The target is UPF0102 protein G01um101430_65, a bacterial protein, and the sequence used here may be just one domain of it. Its site spans the face of an N-terminal helix and the neighbouring edge of a β-sheet.

Target sequence: MQGKQLGSFGEKIAENFLKKRGYKILDRNYYSKFAAGPLRGEVDIVAKRDNVISFIEVKTLLSQEAFLPEDKVDWKKQRKLVRTAESWLMKNRIPLESPWQIDVVAIITDFSRKSAKIRHFKNAIC

The starting design is a 65-residue minibinder: SVEIDEIVFKVRLSKNAKGGNPKFKSLTLESEDDDDDDEELKELIEELFLFILEYLEKNKIKIQQ

Modelled complex:
């Protein structure tokens, strides 16, 4: 329940961060129209810079012990993200061989260190 | 390896007089690329911090009861 509101804050922050870095936002909260039920995936932000389309997962985390994008135990979610990205490309008539990647944007709040950090992991899922 | 791009903010919390509620009085942006002073990004981060602080405070009250 609080995760929904926390995620909404995170997505707004990520979008603003990306725009400042020259990204054009192409879509938000996209889910595949070709899949239903448990196979349906969602991409938080679709953005483009330097002719590369990035499919972005946004994470909002409460400490520096935050989840890293290299967590291999969640490979099923990674496969859903790839399939959803391919669905978006097909819907928009963009060839699958066009340059695209999956990124993670982590927003990390740390009250003990009195810091906030936005970390953009480019091409985080191979 | 994964290419990483980041920005770091140092957060200062100041409490109002007689206050039980912490309020953000200032947000200090610390980054080598600190040329982008965007008030909107700072406001969004401030709102996130306020939301988290309220959640943490409510949980402390809940645990102590």
């Amino acid at each position: 329940m609080q995760g929904k509101q926390l995620g909404s804050f995170g997505e707004k922050i990520a979008e603003n961060f990306l725009k400042k870095r020259g990204y054009k936002i192409l879509d938000r909260n996209y889910y595949s129209k070709f899949a239903a039920g448990p196979l349906r995936g969602e991409v938080d932000i679709v953005a483009k810079r330097d002719n590369v389309i990035s499919f972005i997962e946004v994470k909002t985390l409460l400490s520096q012990e935050a989840f890293l994008p290299e967590d291999k135990v969640d490979w099923k979610k990674q496969r859903k993200l790839v399939r959803t990205a391919e669905s978006w490309l097909m819907k928009n008539r963009i060839p699958l061989e066009s340059p695209w990647q999956i990124d993670v944007v982590a927003i990390i709040t740390d009250f003990s260190r009195k810091s906030a950090k936005i970390r953009h992991f480019k091409n985080a899922i191979c | 390896s994964v290419e990483i791009d980041e920005i770091v903010f140092k957060v200062r919390l100041s409490k109002n007089a007689k206050g039980g509620n912490p309020k953000f009085k200032s947000l200090t942006l610390e980054s080598e690329d600190d040329d982008d002073d965007d008030e909107e990004l700072k406001e969004l981060i401030e709102e996130l911090f306020l939301f988290i602080l309220e959640y943490l405070e409510k949980n402390k009250i809940k645990i102590q009861q």

All structures and effects described here are predicted, and none rests on a binding measurement. The binder's first strand pairs with the target's strand from K114 to K122, while its helix lies across target F9 and I13 and reaches toward F111. Mutations are always in the binder, and each candidate is built from and compared with the current lead, initially the starting design.

The first candidate combines I7->E, V11->P, D36->A and L48->F, and is predicted to be severely damaging. The binder can no longer be placed reliably on the target. Before the change, I7 rests against target F17 and I118, V11 makes a backbone hydrogen bond with target K114, L48 sits between the target's helix and sheet, and D36 has no lasting contact. A charge in a greasy spot and a proline in a pairing strand are both plausible causes, but neither is tested alone.

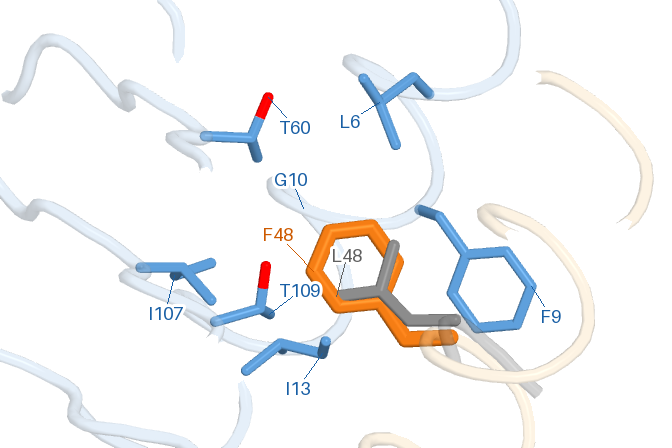
Binder mutation L48->F near target L6, F9, I13 and I107, with the old side chain in gray, the new one in orange and target residues in blue. The close-ups each come from a single predicted structure, whose polar contacts are dashed; some don't hold up in repeat predictions, and the text doesn't count them.

Pairing I45->V with L48->F is predicted to be advantageous. V45 still touches target I13. F48 keeps the leucine's contacts with target F9, I13, T60 and T109 and extends to L6 and I107, so fuller coverage of this hydrophobic patch may be the benefit, although the two mutations are not separated. This candidate becomes the current lead.

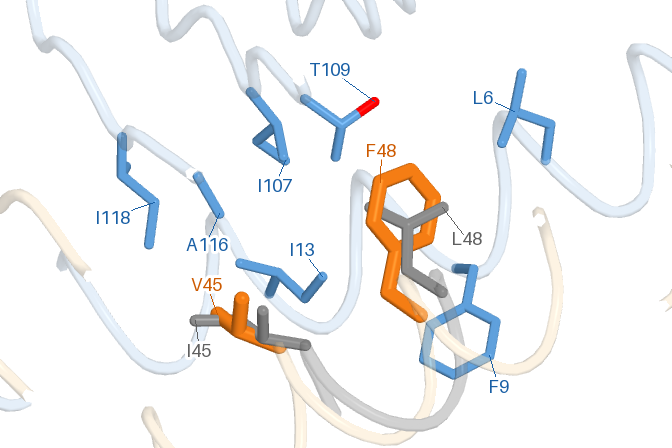
Binder mutations L48->F and I45->V, with target L6, F9, I13, I107 and T109.

For Y55->E, the predicted effect is damaging. The tyrosine lies against target Q2, whereas the glutamate touches M1. This small shift at the rim of the site does not readily explain the loss.

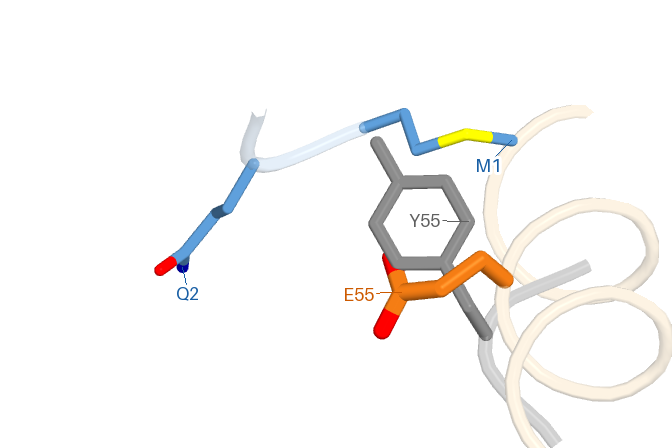
Binder mutation Y55->E beside target M1 and Q2.

F51->Y is predicted to be tolerated, with no real change. The ring stays against target L6 and F9, and the contact with target Q5 becomes a hydrogen bond. A new polar bond need not help, perhaps because both partners could bond to water instead. The current lead keeps F51.

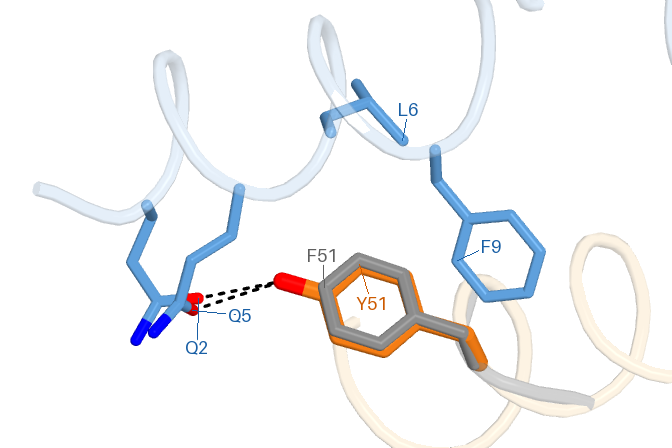
Binder mutation F51->Y among target Q2, Q5, L6 and F9.

On the binder's strand, F9->Y is predicted to be damaging. Y9 retains the backbone hydrogen bond with target A116 and now also leans against that residue. Nearby, binder I7 trades its side-chain contact with target I118 for one with R21, and binder D5 and D38 settle against target R21 and K20. These changes offer no clear reason for the decline.

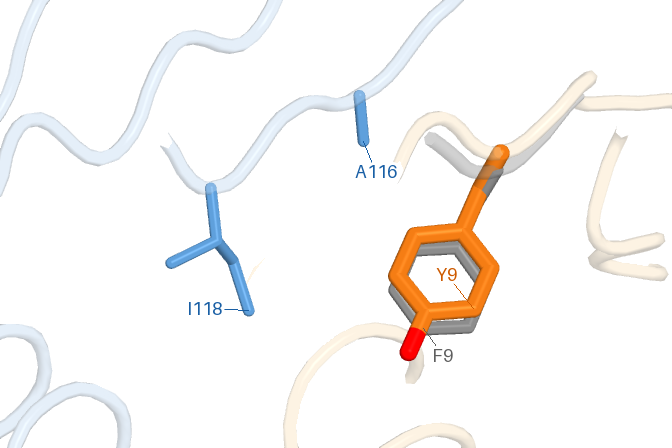
Binder mutation F9->Y next to target A116 and I118.

A candidate carrying I7->L, V11->T, E40->L and Y55->I is predicted to be strongly damaging. L7 keeps target F17 and the backbone bond to I118, but loses its side-chain contact there. T11 adds a hydrogen bond to the backbone of target K114, L40 only grazes target N16 where the glutamate forms a hydrogen bond, and I55 stays by target Q2. Leucine favors strands less than isoleucine does, which may contribute, but the blame cannot be assigned to one mutation.

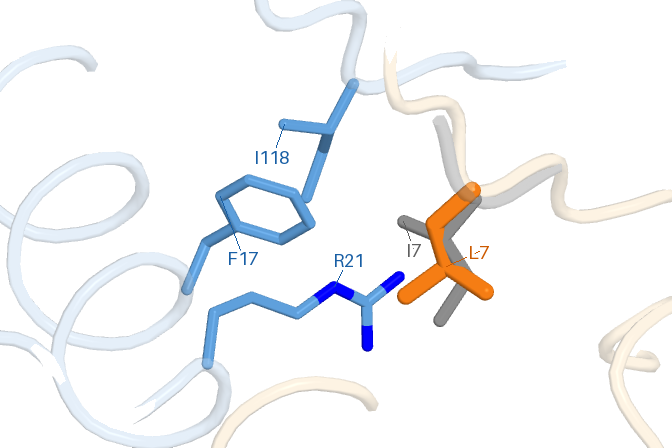
Binder mutation I7->L, with target F17, R21 and I118.

Together, F9->Y, F48->M, F49->V and F51->Y are predicted to be advantageous. M48 holds target L6, F9, I13 and I107 while releasing T60 and T109. V49 keeps target F111 but not T109, Y51 hydrogen-bonds to target Q2, and Y9 again rests on target A116. Binder I7 shifts from target I118 toward R21, which also gains a salt bridge from binder D36.

Since Y9 alone is unfavorable and Y51 alone is neutral, the gain may come from the slimmer residues at 48 and 49, or from how the four fit together. All four pass into the current lead.

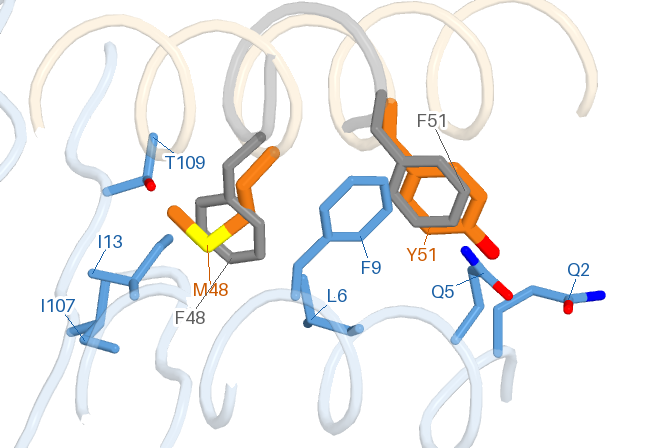
Binder mutations F48->M and F51->Y, with target Q2, Q5, L6, F9, I13 and I107.

The prediction for E40->D with Y51->L is damaging. E40 hydrogen-bonds to target N16 and forms a salt bridge with K20, while the shorter aspartate scarcely reaches N16. L51 still meets target Q5 and F9 but has no hydroxyl for Q2. Either change could be responsible.

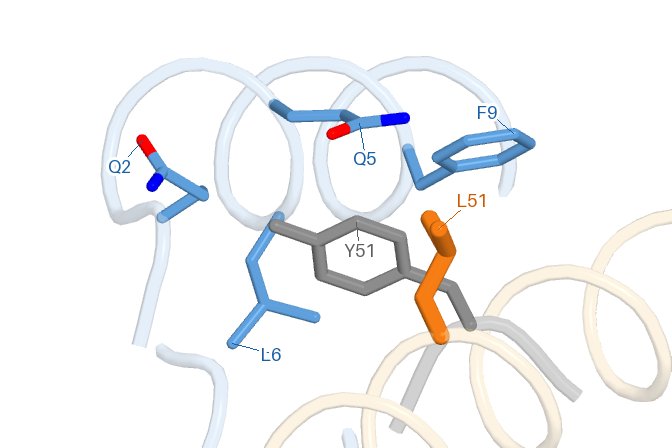
Binder mutation Y51->L near target Q2, Q5, L6 and F9.

Combining V8->A with the reversion Y9->F is predicted to be damaging. A8 still touches target K117, and F9 keeps only its backbone bond to target A116. Binder I7 returns to target I118, and the salt bridges from binder D36 and D38 to target R21 and K20 disappear. Alanine may weaken the strand, or tyrosine may suit position 9 now that the helix has changed.

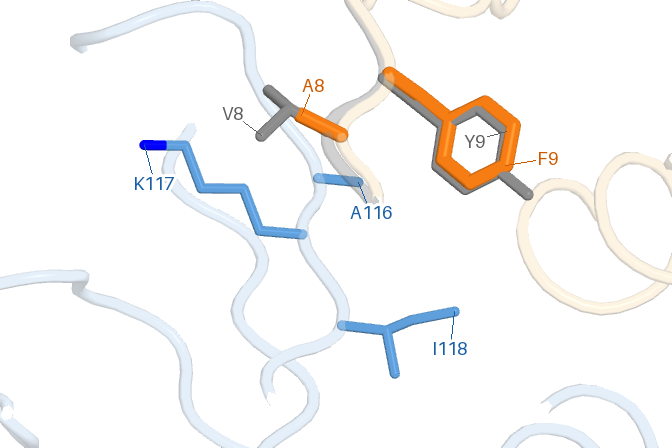
Binder mutations Y9->F and V8->A, with target A116, K117 and I118.

L53->W is predicted to be tolerated, bringing neither gain nor loss. Like leucine, tryptophan lies against target F111, and binder L13 and V49 pick up contacts with target F111 and T109. There seems to be room for a large ring but no reward for it, and L53 stays.

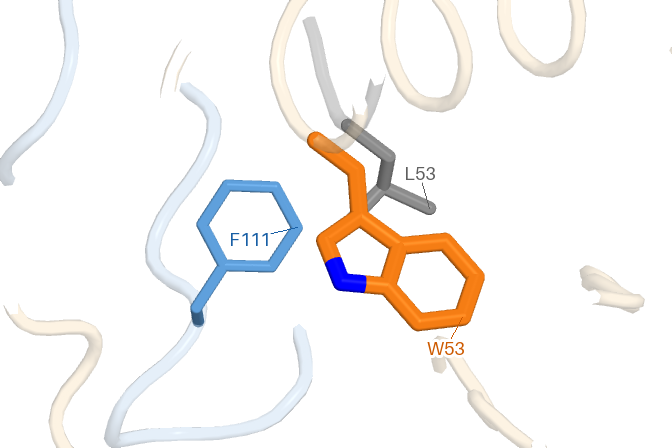
Binder mutation L53->W beside target F111.

With D5->Q, the predicted result is damaging. The backbone hydrogen bond to target H120 survives, but the neutral glutamine gives up the salt bridge to target R21 and lies against K122 instead. The binder's E40 also loses its bridge to target K20. This basic corner of the target appears to prefer an acidic partner.

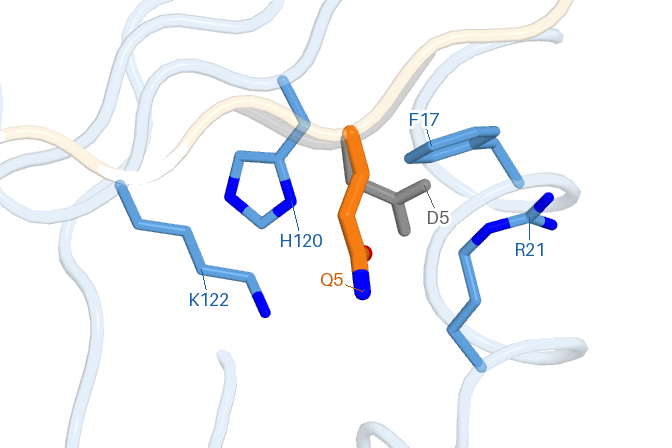
Binder mutation D5->Q, with target F17, R21, H120 and K122.

The single mutation L41->W is predicted to be severely damaging. L41 nestles among target I13, N16, F17 and I118, where helix meets sheet, and with tryptophan there the model finds no dependable arrangement of the complex. The rigid double ring is probably too large for this enclosed space.

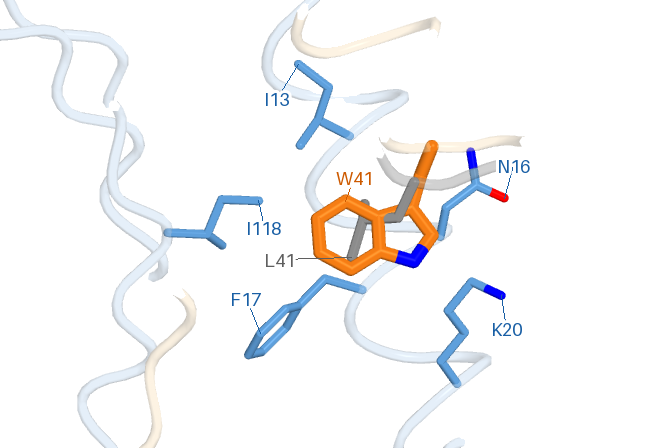
Binder mutation L41->W among target I13, N16, F17, K20 and I118.

Taken alone, Y51->L is predicted to be damaging, so the earlier pair need not owe its loss to D40. Leucine again touches target Q5 and F9 without bonding to Q2, and binder E40 slips away from target N16. Because phenylalanine and tyrosine perform alike in the earlier comparison, the missing ring is a likelier cause than the missing hydroxyl.

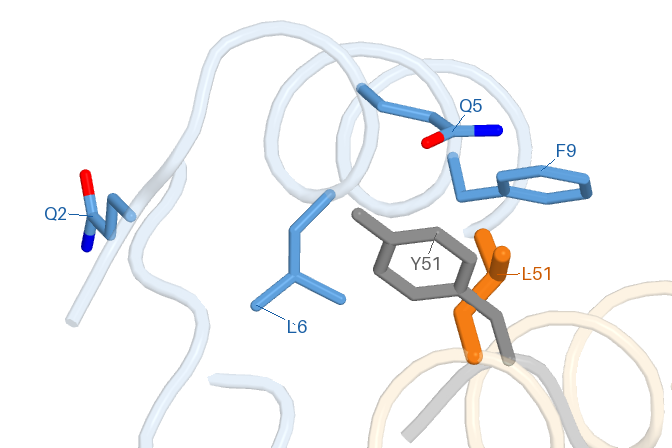
Binder mutation Y51->L, with target Q2, Q5, L6 and F9.

The set I7->D, L41->M, L44->W and Q64->W is predicted to be damaging. D7 stays by target F17 and forms salt bridges with K20 and R21, while those from binder D36 and E40 are lost, so the acids may simply be trading partners. M41 no longer reaches target I118, and W44 moves from target I13 and N16 to F9 and K12. At position 64, a faint contact fades altogether. Poorer hydrophobic packing could explain the result, though no mutation is isolated.

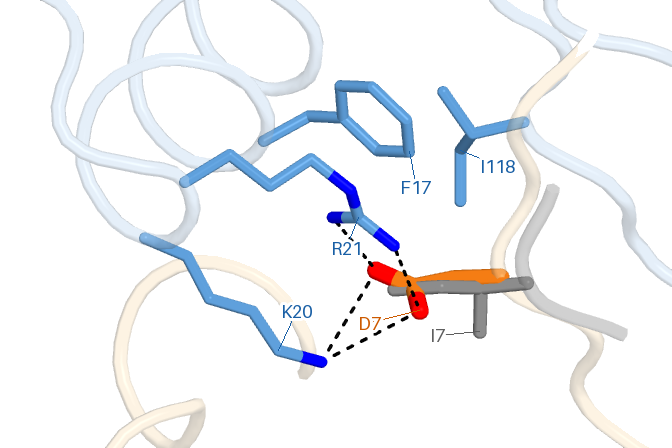
Binder mutation I7->D near target F17, K20, R21 and I118.

Y51->K is also predicted to be damaging. The lysine touches only target F9, losing the tyrosine's hydrogen bond to Q2 and its contact with Q5. A flexible, charged chain probably covers this surface less well than a flat ring, in keeping with the leucine result.

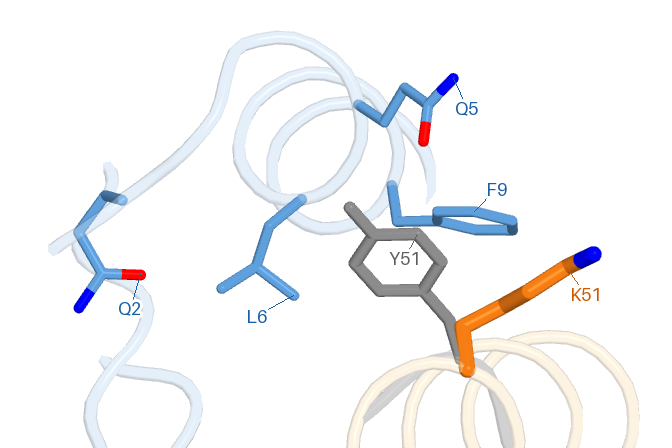
Binder mutation Y51->K beside target Q2, Q5, L6 and F9.

The predictions mark L53->F as tolerated and essentially neutral. Phenylalanine takes over the contact with target F111, while binder Y55 drifts from target Q2. Leucine and both aromatic replacements seem to serve equally well here, and the current lead is unchanged.

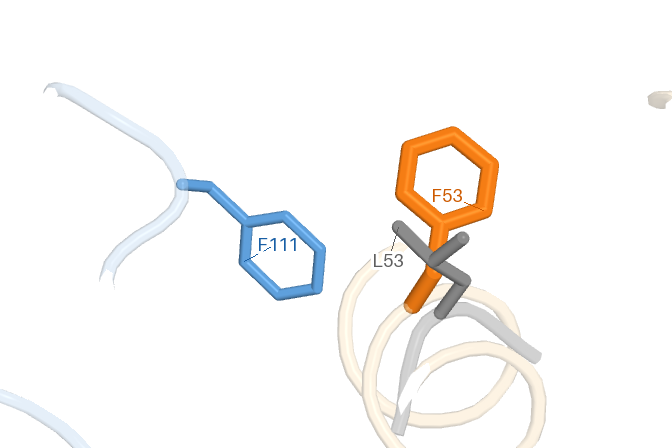
Binder mutation L53->F next to target F111.

Shortening a helix side chain with L44->V is predicted to be advantageous. Valine keeps target I13 and exchanges N16 for K12. The gain comes even though binder D38 loses its salt bridge to target K20 and binder E40 lets go of target N16, which suggests those polar contacts are dispensable. A compact side chain may let the two helices sit together more comfortably. V44 joins the current lead.

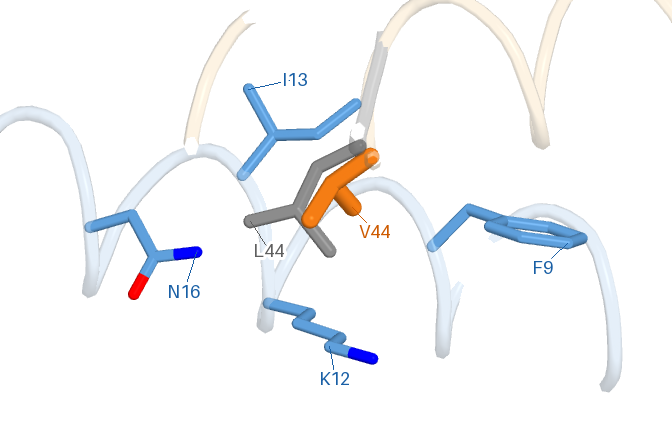
Binder mutation L44->V, with target F9, K12, I13 and N16.

E47->D and Q64->P together are predicted to be tolerated, leaving matters much as they are. D47 touches target F9 as the glutamate does, and proline, like glutamine, only brushes target F111 and S112. Binder L56 loses touch with target L62 at no evident cost. Neither mutation is kept.

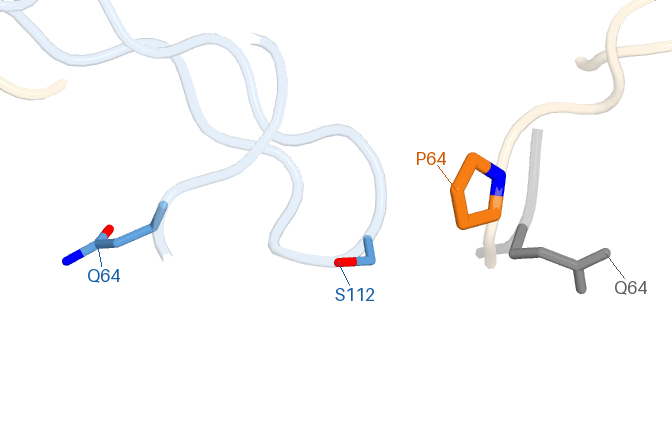
Binder mutation Q64->P near the target's own Q64 and S112.

When Y55->E accompanies Q64->P, the pair is predicted to be tolerated, with no net change. Both tyrosine and glutamate touch target M1, and P64 settles against target S112. The earlier penalty for E55 does not show here, perhaps because Y55 has already left target Q2 in the current lead, or because the proline compensates. These mutations are not carried forward.

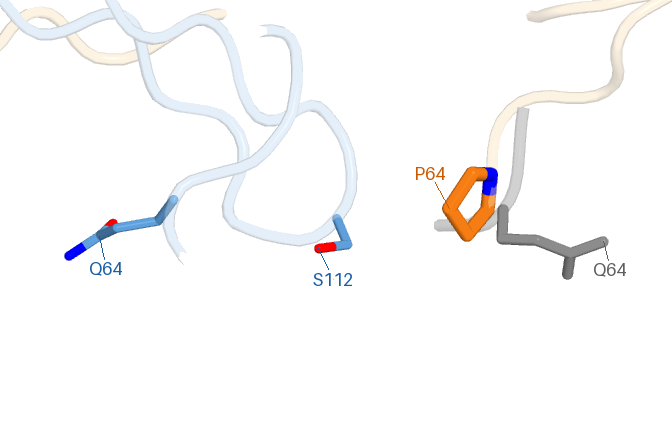
Binder mutation Q64->P, with target Q64 and S112.

The best design overall is the one completed by L44->V, and it is predicted to be far better than the start, with a confidently modelled interface. Its net mutations are F9->Y, L44->V, I45->V, L48->M, F49->V and F51->Y.

Final sequence: SVEIDEIVYKVRLSKNAKGGNPKFKSLTLESEDDDDDDEELKEVVEEMVLYILEYLEKNKIKIQQ

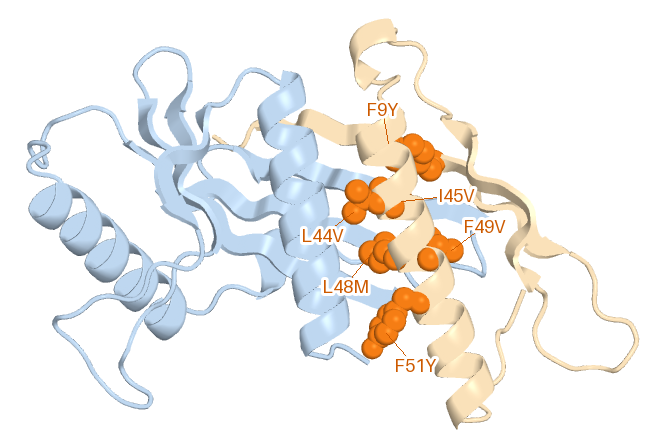
The final complex, with the target in pale blue, the binder in pale orange and side chains that differ from the start as orange spheres.

For this target, the predictions favor a binder strand whose positions 3, 5, 7, 9 and 11 make backbone hydrogen bonds with target K122, H120, I118, A116 and K114. An acid at position 5 suits target R21. Isoleucine at 7, against target F17, and valine at 11 are worth keeping, although their replacements fare badly only in combinations. Tyrosine at 9 appears in the best design but depends on its surroundings.

On the binder's helix, the predictions favor hydrophobic side chains of modest size: leucine at 41 between target I13, F17 and I118, valine at 44 against I13, and, as parts of successful combinations, valine at 45 and 49 and methionine at 48. Position 51 does best with an aromatic ring against target F9. I52 covers target L6, L62, T109 and F111 but is never varied, while position 53 accepts leucine or an aromatic residue beside F111.

The predictions argue against tryptophan at 41, leucine or lysine at 51 and removing the charge at 5, and less directly against proline or new acids at the strand's hydrophobic positions. Extra hydrogen bonds and salt bridges around the rim are no dependable route to better predicted binding.